Target, 4a-hydroxytetrahydrobiopterin dehydratase from a Flavobacteriaceae bacterium: MTLYTSNTYAIALEEAAEHWHWLNGALNAEFLFLDFKEAFAFMQQVANLAENHQHHPDWQNIYNKVQIRLHTHDQKAVTDLDIELAKSISALYEKLISAKI

Starting nanobody, numbered sequentially rather than by an antibody scheme: QVQLQESGGGLVQAGGSLRLSCAASGTDFSRNAVGWYRQAPGKERELVAGITGAGRKVYADSVKGRFTISRDNAKNTVYLQMNSLKPEDTAVYYCAVLEIGRGGPGGMKRYWGQGTQVTVSS

Predicted structure:
């Protein structure tokens, strides 16, 4: 299990680094949607990803905005679990956005 | 104000190539999804190719393998390379940006360019 830092997380994220930034020892992202319905549908799909990964976000939703914070609590760090879930969430968002084009 | 300007259209023989450009002001293509659309006379406007802020590309089935979308972030410009052109590709081509997190209801808004004519002769 790899622990990441503010200097190493972005390379591990690859193209997902467009969505995630380091803040207070965690990966943070904000995703925007057309309306509440679309934001909530995204959250339902993220919930499925979290169950498949057995790793769950600290997140909130405000109307069309979903804010997601990832860290590994028992390690008090960002780990491979956070990186892999972040990549999956970003891929989901990109798929949804590309369908809106 | 968001402004999109297409260029590069023209008349070309079947089998030939053209490269379309879409330059933007008032919006950042590196953070927004951008698409090329086309509209032939009497037909509905259809998506040809798109690229997201993170670089995911999509293409209409009719142009896969022949057209390539790309982006130059330094120039805030998106390109459509059109190879092996066919008469059925004749249309007005439009650039559009789906601006995320600004404007319109729901935090997404689509802005259109004026279009550039592509005519493919046999």
């Amino acid at each position: 299990m790899t622990l990441y830092t503010s200097n190493t997380y972005a390379i591990a994220l690859e193209e997902a680094a467009e969505h995630w930034h380091w803040l207070n020892g965690a990966l943070n992202a904000e995703f925007l949607f057309l309306d509440f319905k679309e934001a909530f549908a995204f959250m339902q799909q993220v919930a499925n990803l979290a169950e498949n990964h057995q790793h769950h976000p600290d997140w909130q939703n405000i109307y069309n905005k979903v804010q997601i914070r990832l860290h590994t609590h028992d390690q008090k760090a960002v780990t491979d679990l956070d990186i892999e879930l972040a990549k999956s969430i970003s891929a989901l968002y990109e798929k949804l956005i590309s369908a809106k084009i | 104000q968001v402004q999109l300007q297409e260029s590069g259209g023209g008349l070309v023989q079947a089998g030939g190539s053209l490269r379309l450009s879409c330059a933007a002001s008032g919006t950042d293509f590196s953070r927004n999804a951008v698409g090329w659309y086309r509209q032939a006379p009497g037909k509905e406007r259809e998506l040809v190719a798109g690229i997201t802020g993170a670089g995911r590309k999509v293409y209409a089935d009719s142009v896969k393998g022949r057209f390539t979308i790309s982006r130059d972030n330094a120039k805030n410009t998106v390109y459509l390379q059109m190879n092996s052109l066919k008469p059925e590709d004749t249309a007005v081509y439009y650039c559009a940006v789906l601006e995320i997190g600004r404007g319109g209801p729901g935090g997404m808004k689509r802005y259109w360019g004026q279009g550039t004519q592509v005519t493919v002769s046999s």

All structures and changes in binding described here are computed predictions, not measurements.

## Mutant 1

Is the L98->W mutant a poorer binder than the starting nanobody, which is the current lead?

Prediction: Yes, a much poorer binder. L98, in the binder's CDR3, rests against target K100. With tryptophan there, no reliable complex emerges, perhaps because the large ring cannot fit where leucine does.

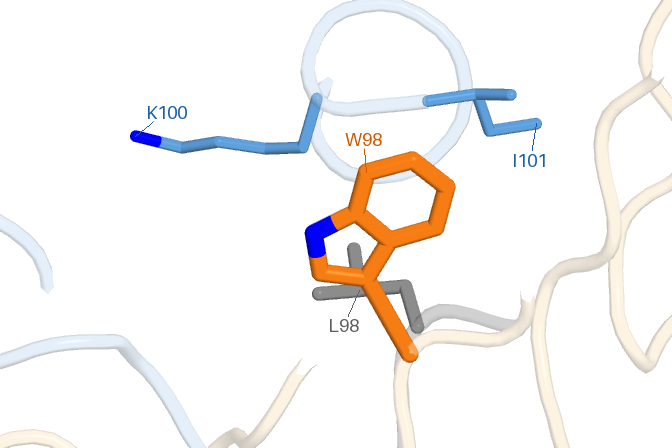
L98->W overlaid on the lead's pose near target K100 and I101, with the old side chain gray, the new one orange and target residues blue. Here and below, any dashes link polar atoms that lie close in one sampled model; some don't hold up in repeat predictions, and the text doesn't count them.

## Mutant 2

Will the target be bound less tightly after R56->N, G106->M and G107->I?

Prediction: Yes, far less tightly. In CDR2, R56 lies against target E94 and K95 and hydrogen-bonds to S98, while the CDR3 glycines skim the target around F33, L34 and N64. The mutant has no dependable pose. A shortened residue 56 or a crowded CDR3 could be responsible.

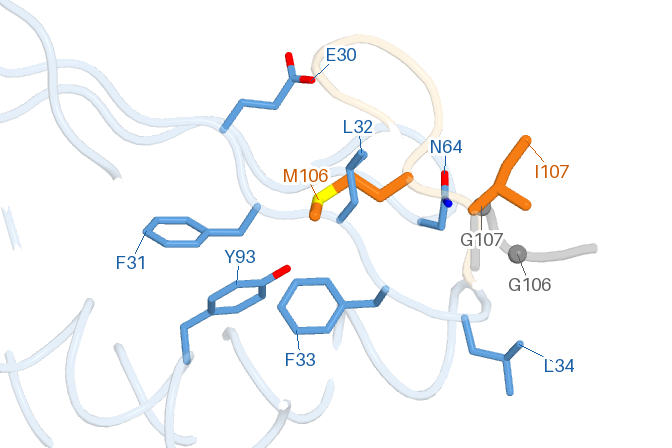
G106->M and G107->I overlaid on the lead's pose near target F33, L34 and N64.

## Mutant 3

What happens to affinity when I100->W, G106->I and R110->Q are introduced into CDR3?

Prediction: Affinity falls steeply. Binder I100 makes hydrophobic contact with target L32 and I97, G106 grazes the surface, and R110 hydrogen-bonds to the backbone of target K100. The mutant cannot be placed with confidence, and no single substitution can be blamed.

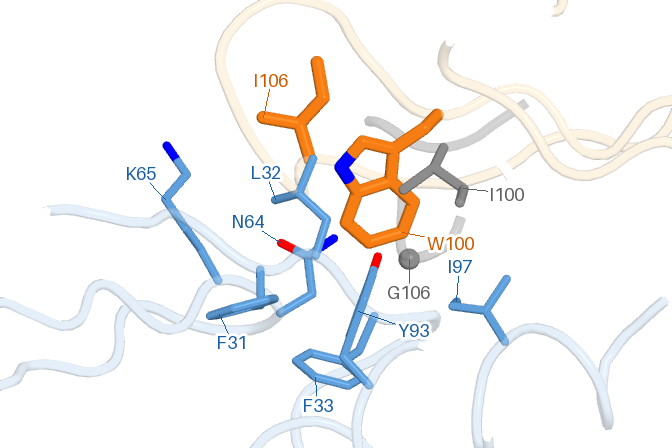
I100->W and G106->I overlaid on the lead's pose near target L32, F33, N64 and I97.

## Mutant 4

Does the I51->K mutant gain or lose affinity compared with the current lead?

Prediction: It loses affinity, and its pose becomes uncertain. I51 in CDR2 only brushes target I101, so contacts explain little. This position usually faces a nanobody's core, where a charge could unsettle the loop.

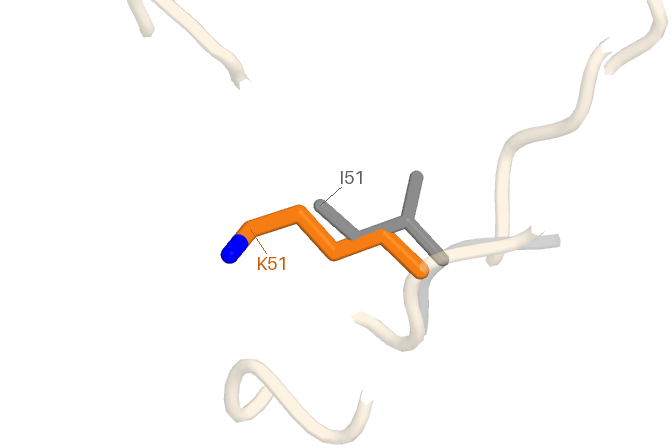
I51->K, with no target residue close enough to be drawn.

## Mutant 5

Is complex formation favoured or disfavoured by R110->G?

Prediction: Strongly disfavoured. Glycine has no side chain to replace the arginine's hydrogen bond to the backbone of target K100, and no convincing complex forms. That bond may anchor this end of CDR3, which glycine would also loosen.

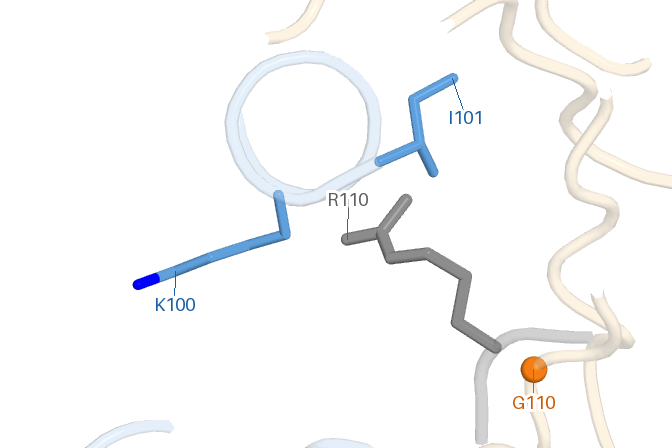
R110->G near target K100 and I101.

## Mutant 6

How does L98->V look for binding?

Prediction: Poor; binding deteriorates sharply, leaving no settled pose. Valine is hydrophobic but shorter and branched next to the backbone, so it may not reach target K100. Since tryptophan also fares badly, the site seems to need leucine's size and shape.

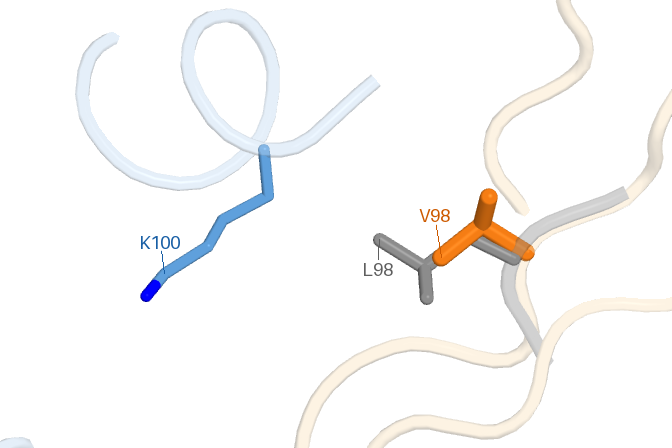
L98->V overlaid on the lead's pose beside target K100.

## Mutant 7

Is the R110->Y mutant a poorer binder than the current lead?

Prediction: Yes, far poorer, with no trustworthy placement. Tyrosine can donate a hydrogen bond, but its rigid ring probably cannot aim it at the backbone of target K100. Together with the glycine result, this suggests that arginine's flexible reach or its charge matters.

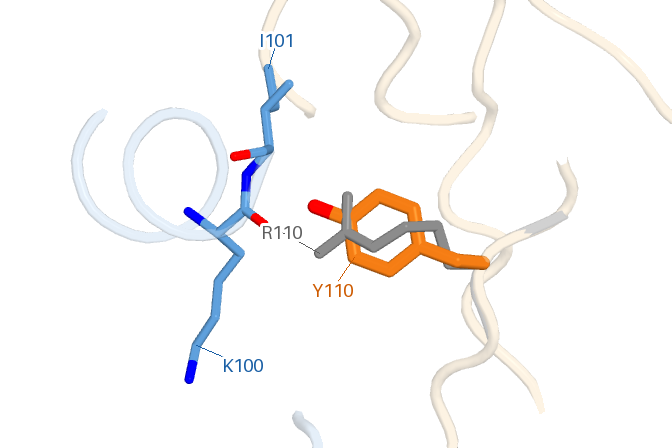
R110->Y overlaid on the lead's pose near target K100 and I101.

## Mutant 8

Will the target be bound less tightly after G50->K, T52->N and G106->Y?

Prediction: Yes, much less tightly. In CDR2, G50 sits just at the edge of target I101, and T52 hydrogen-bonds to E94 and touches S98. In CDR3, G106 skirts target F33 and Y63. The mutant finds no clear pose, and added bulk cannot be separated from losing the threonine.

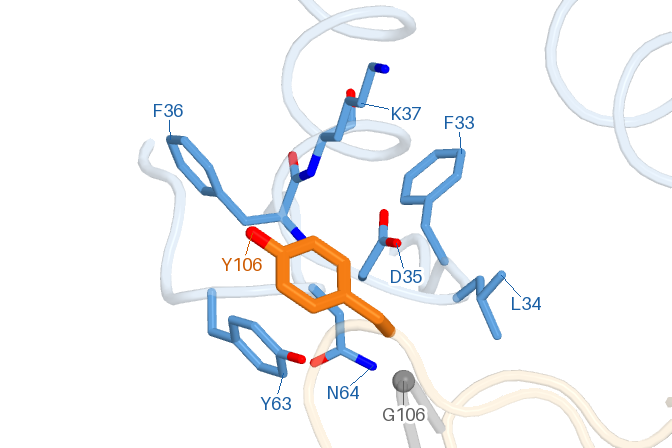
G106->Y overlaid on the lead's pose near target F33, L34, D35, Y63 and N64.

## Mutant 9

What happens to affinity when P105->H is introduced?

Prediction: Affinity rises greatly. This CDR3 proline has no lasting target contact, and histidine only brushes target Y63 and N64. The larger changes lie elsewhere: the backbones of binder A54 and G55 gain hydrogen bonds to target E94, and T52 meets target I97, while binder I100 leaves L32 and I97. Removing proline's backbone constraint may let the nanobody seat differently. This mutant becomes the current lead.

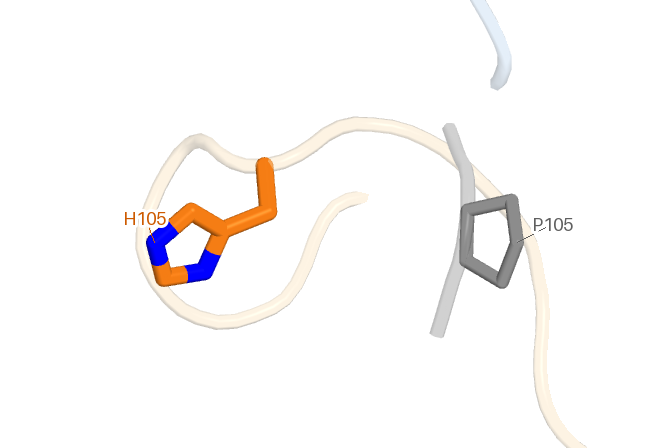
P105->H with the old binder overlaid on the new pose and no target residue close enough to be drawn.

## Mutant 10

Does a mutant with S30->G, G50->V and G104->D gain or lose affinity compared with the current lead?

Prediction: It loses a great deal, and its pose is unresolved. The original residues make only glancing contacts: S30 in CDR1 with target E18, G50 with I101, and G104 in CDR3 with Y63 and N64. Replacing either glycine might crowd the site or strain the backbone, but neither is tested alone here.

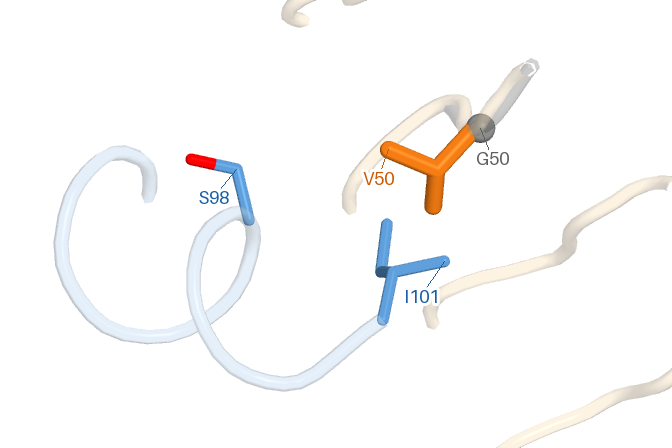
G50->V overlaid on the lead's pose near target S98 and I101.

## Mutant 11

Is complex formation favoured or disfavoured by G101->D?

Prediction: Heavily disfavoured. In CDR3, aspartate keeps the glycine's faint contact with target L32 and N64 but not F33. Binder I100 returns to L32, and the backbones of binder residues 54 to 56 lose their hydrogen bonds to target E94. A charge beside hydrophobic residues may shift the nanobody enough to disturb CDR2.

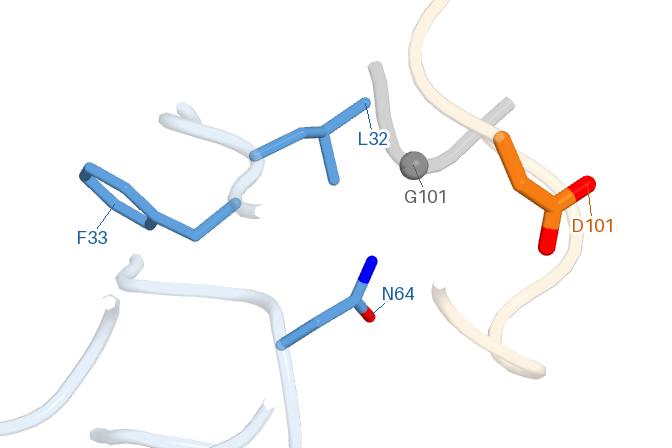
G101->D near target L32, F33 and N64.

## Mutant 12

How does A54->L look for binding?

Prediction: Promising; binding improves. This CDR2 alanine touches target H19 and E94 and bonds to E94 through its backbone. Leucine keeps all that and also reaches E15 and E18, probably covering the nonpolar stems of these helical glutamates. That appears to outweigh a lost backbone hydrogen bond from binder R56 to E94. The current lead now carries P105->H and A54->L.

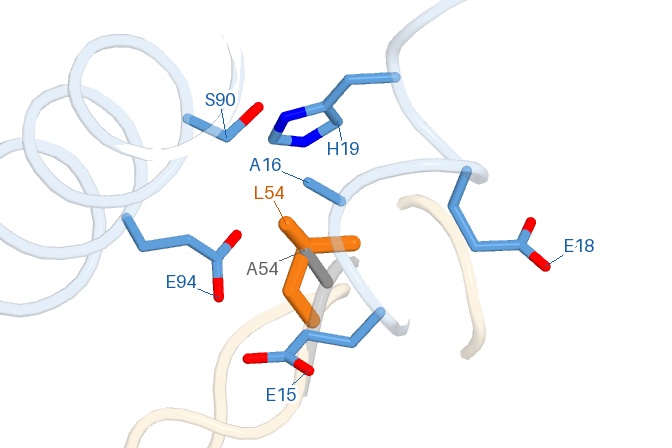
A54->L among target E15, E18, H19 and E94.

## Mutant 13

Is the R31->K mutant a poorer binder than the current lead?

Prediction: No, a roughly equivalent binder. R31 in CDR1 just grazes target E18, and lysine keeps the charge but makes no persistent contact. That light touch seems to contribute little. The lead keeps R31.

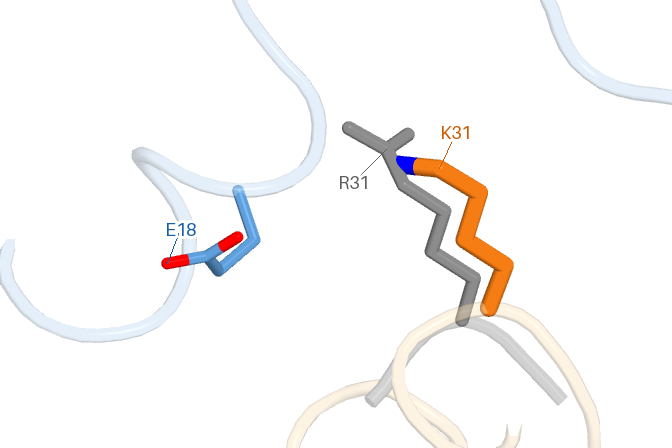
R31->K near target E18.

## Mutant 14

Will the target be bound less tightly after I51->P?

Prediction: Yes, far less tightly, with no credible pose. Isoleucine's marginal contact with target I101 hardly accounts for this. Proline lacks a backbone NH and may distort the strand entering CDR2. As with lysine, the likely cost is to the binder's own structure.

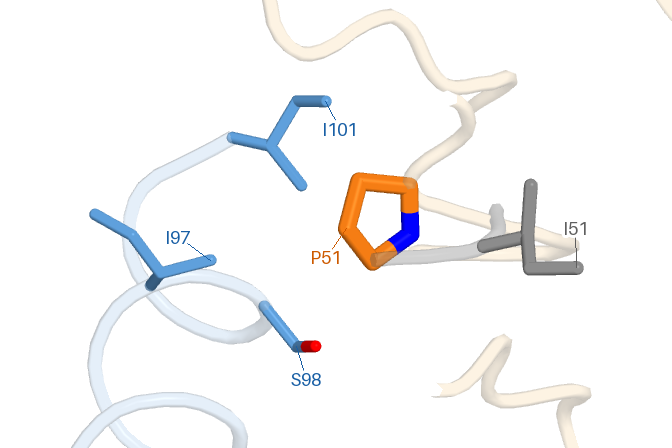
I51->P near target I97, S98 and I101.

## Mutant 15

What happens to affinity when G106->K is introduced?

Prediction: Affinity falls. The glycine lightly meets target F33, L34, Y63 and N64, whereas lysine retains only N64. Binder M108 also loses target K100, while binder I100 regains L32. A side chain here seems to displace CDR3, which fits the earlier methionine, isoleucine and tyrosine mutants, though those carry other substitutions.

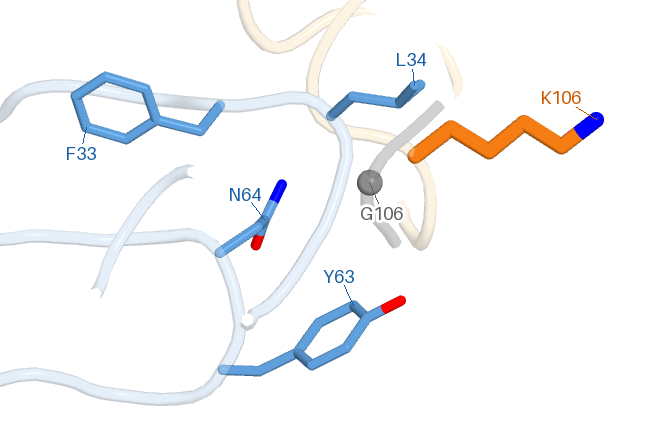
G106->K near target F33, L34, Y63 and N64.

## Mutant 16

Does the G50->F mutant gain or lose affinity compared with the current lead?

Prediction: It loses affinity by a wide margin, and no definite complex results. Glycine probably leaves room for target I101, which rests against binder A33 and L47, and a phenyl ring would fill that space. The mutants containing lysine or valine here agree, but only this one isolates the position.

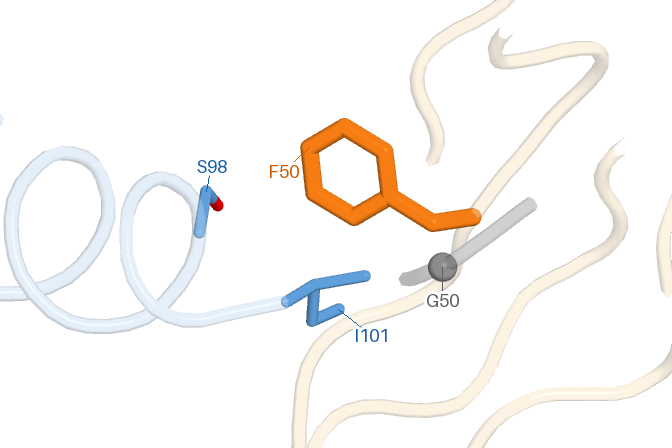
G50->F near target S98 and I101.

## Mutant 17

Is complex formation favoured or disfavoured by L54->M?

Prediction: Strongly disfavoured. Methionine keeps target E15, H19 and the backbone hydrogen bond to E94, but trades E18 for A16 and S90. These contacts do not readily explain so large a drop. Branched leucine may simply fit better than a longer, more flexible chain.

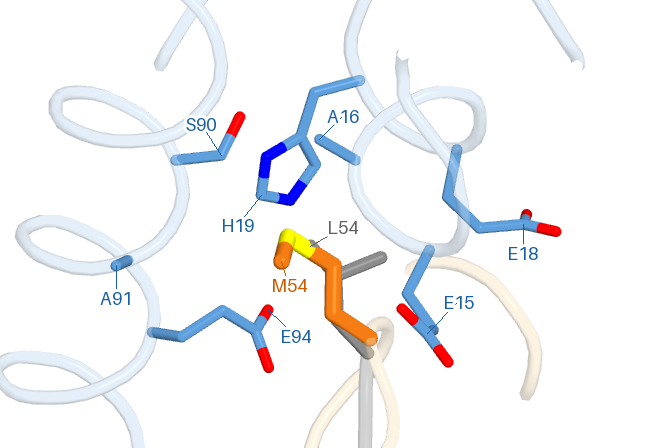
L54->M among target E15, A16, E18, H19, S90 and E94.

## Mutant 18

How do G53->K, R56->L and M108->E look for binding?

Prediction: Promising; binding improves. In CDR2, G53 hardly reaches target E94, whereas lysine lies along E18 and H19 and hydrogen-bonds to the E18 backbone, a positive charge on an acidic patch. L56 stays against target E94 and S98 but gives up arginine's K95 contact and S98 hydrogen bond, which are evidently dispensable in this combination.

In CDR3, M108 rests against target K100. Glutamate keeps that contact, adds a salt bridge to the lysine and touches L34, although it comes near the like-charged target E38. No substitution can be credited alone, and all three are carried forward.

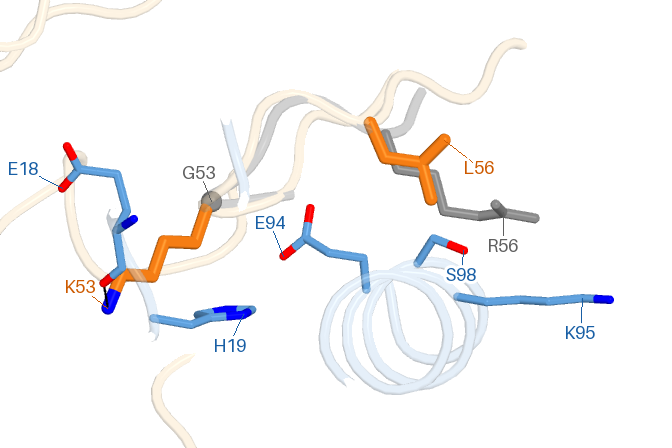
R56->L and G53->K near target E18, H19, E94, K95 and S98.

## What the target wants

The best design overall carries G53->K, A54->L, R56->L, P105->H and M108->E, and is predicted to bind far better than the start, with a confidently modelled interface.

Final sequence: QVQLQESGGGLVQAGGSLRLSCAASGTDFSRNAVGWYRQAPGKERELVAGITKLGLKVYADSVKGRFTISRDNAKNTVYLQMNSLKPEDTAVYYCAVLEIGRGGHGGEKRYWGQGTQVTVSS

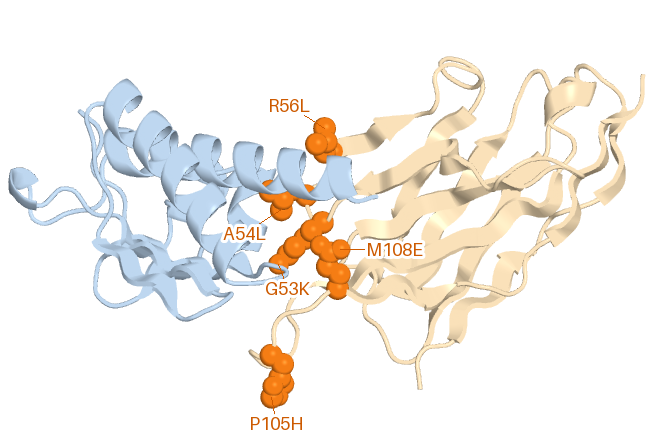
The final complex, with the target pale blue, the binder pale orange and the side chains that differ from the start as orange spheres.

Against the target helices bearing E15, E18, H19 and E94, the predictions favour a CDR2 that hydrogen-bonds to E94 through T52 and the backbone of residue 54, with leucine at 54 rather than alanine or methionine. K53 and L56 suit this surface too, though they are supported only jointly with E108.

Around target K100, they favour binder L98 for its fit and R110 for its hydrogen bond to the backbone, with E108 supplying an opposite charge. Binder I100 lies against target F33 and K100, and G107 pairs backbone to backbone with target L34. Target I101 is best met by the binder's nonpolar A33 and L47, with glycine at 50 apparently leaving it room.

Within the binder, the predictions favour histidine over proline at 105, isoleucine at 51, and glycine at 101 and 106. They argue against bulk at 50, lysine or proline at 51, aspartate at 101, lysine at 106, and replacing L98 or R110. A position with only faint target contact is not necessarily free to change.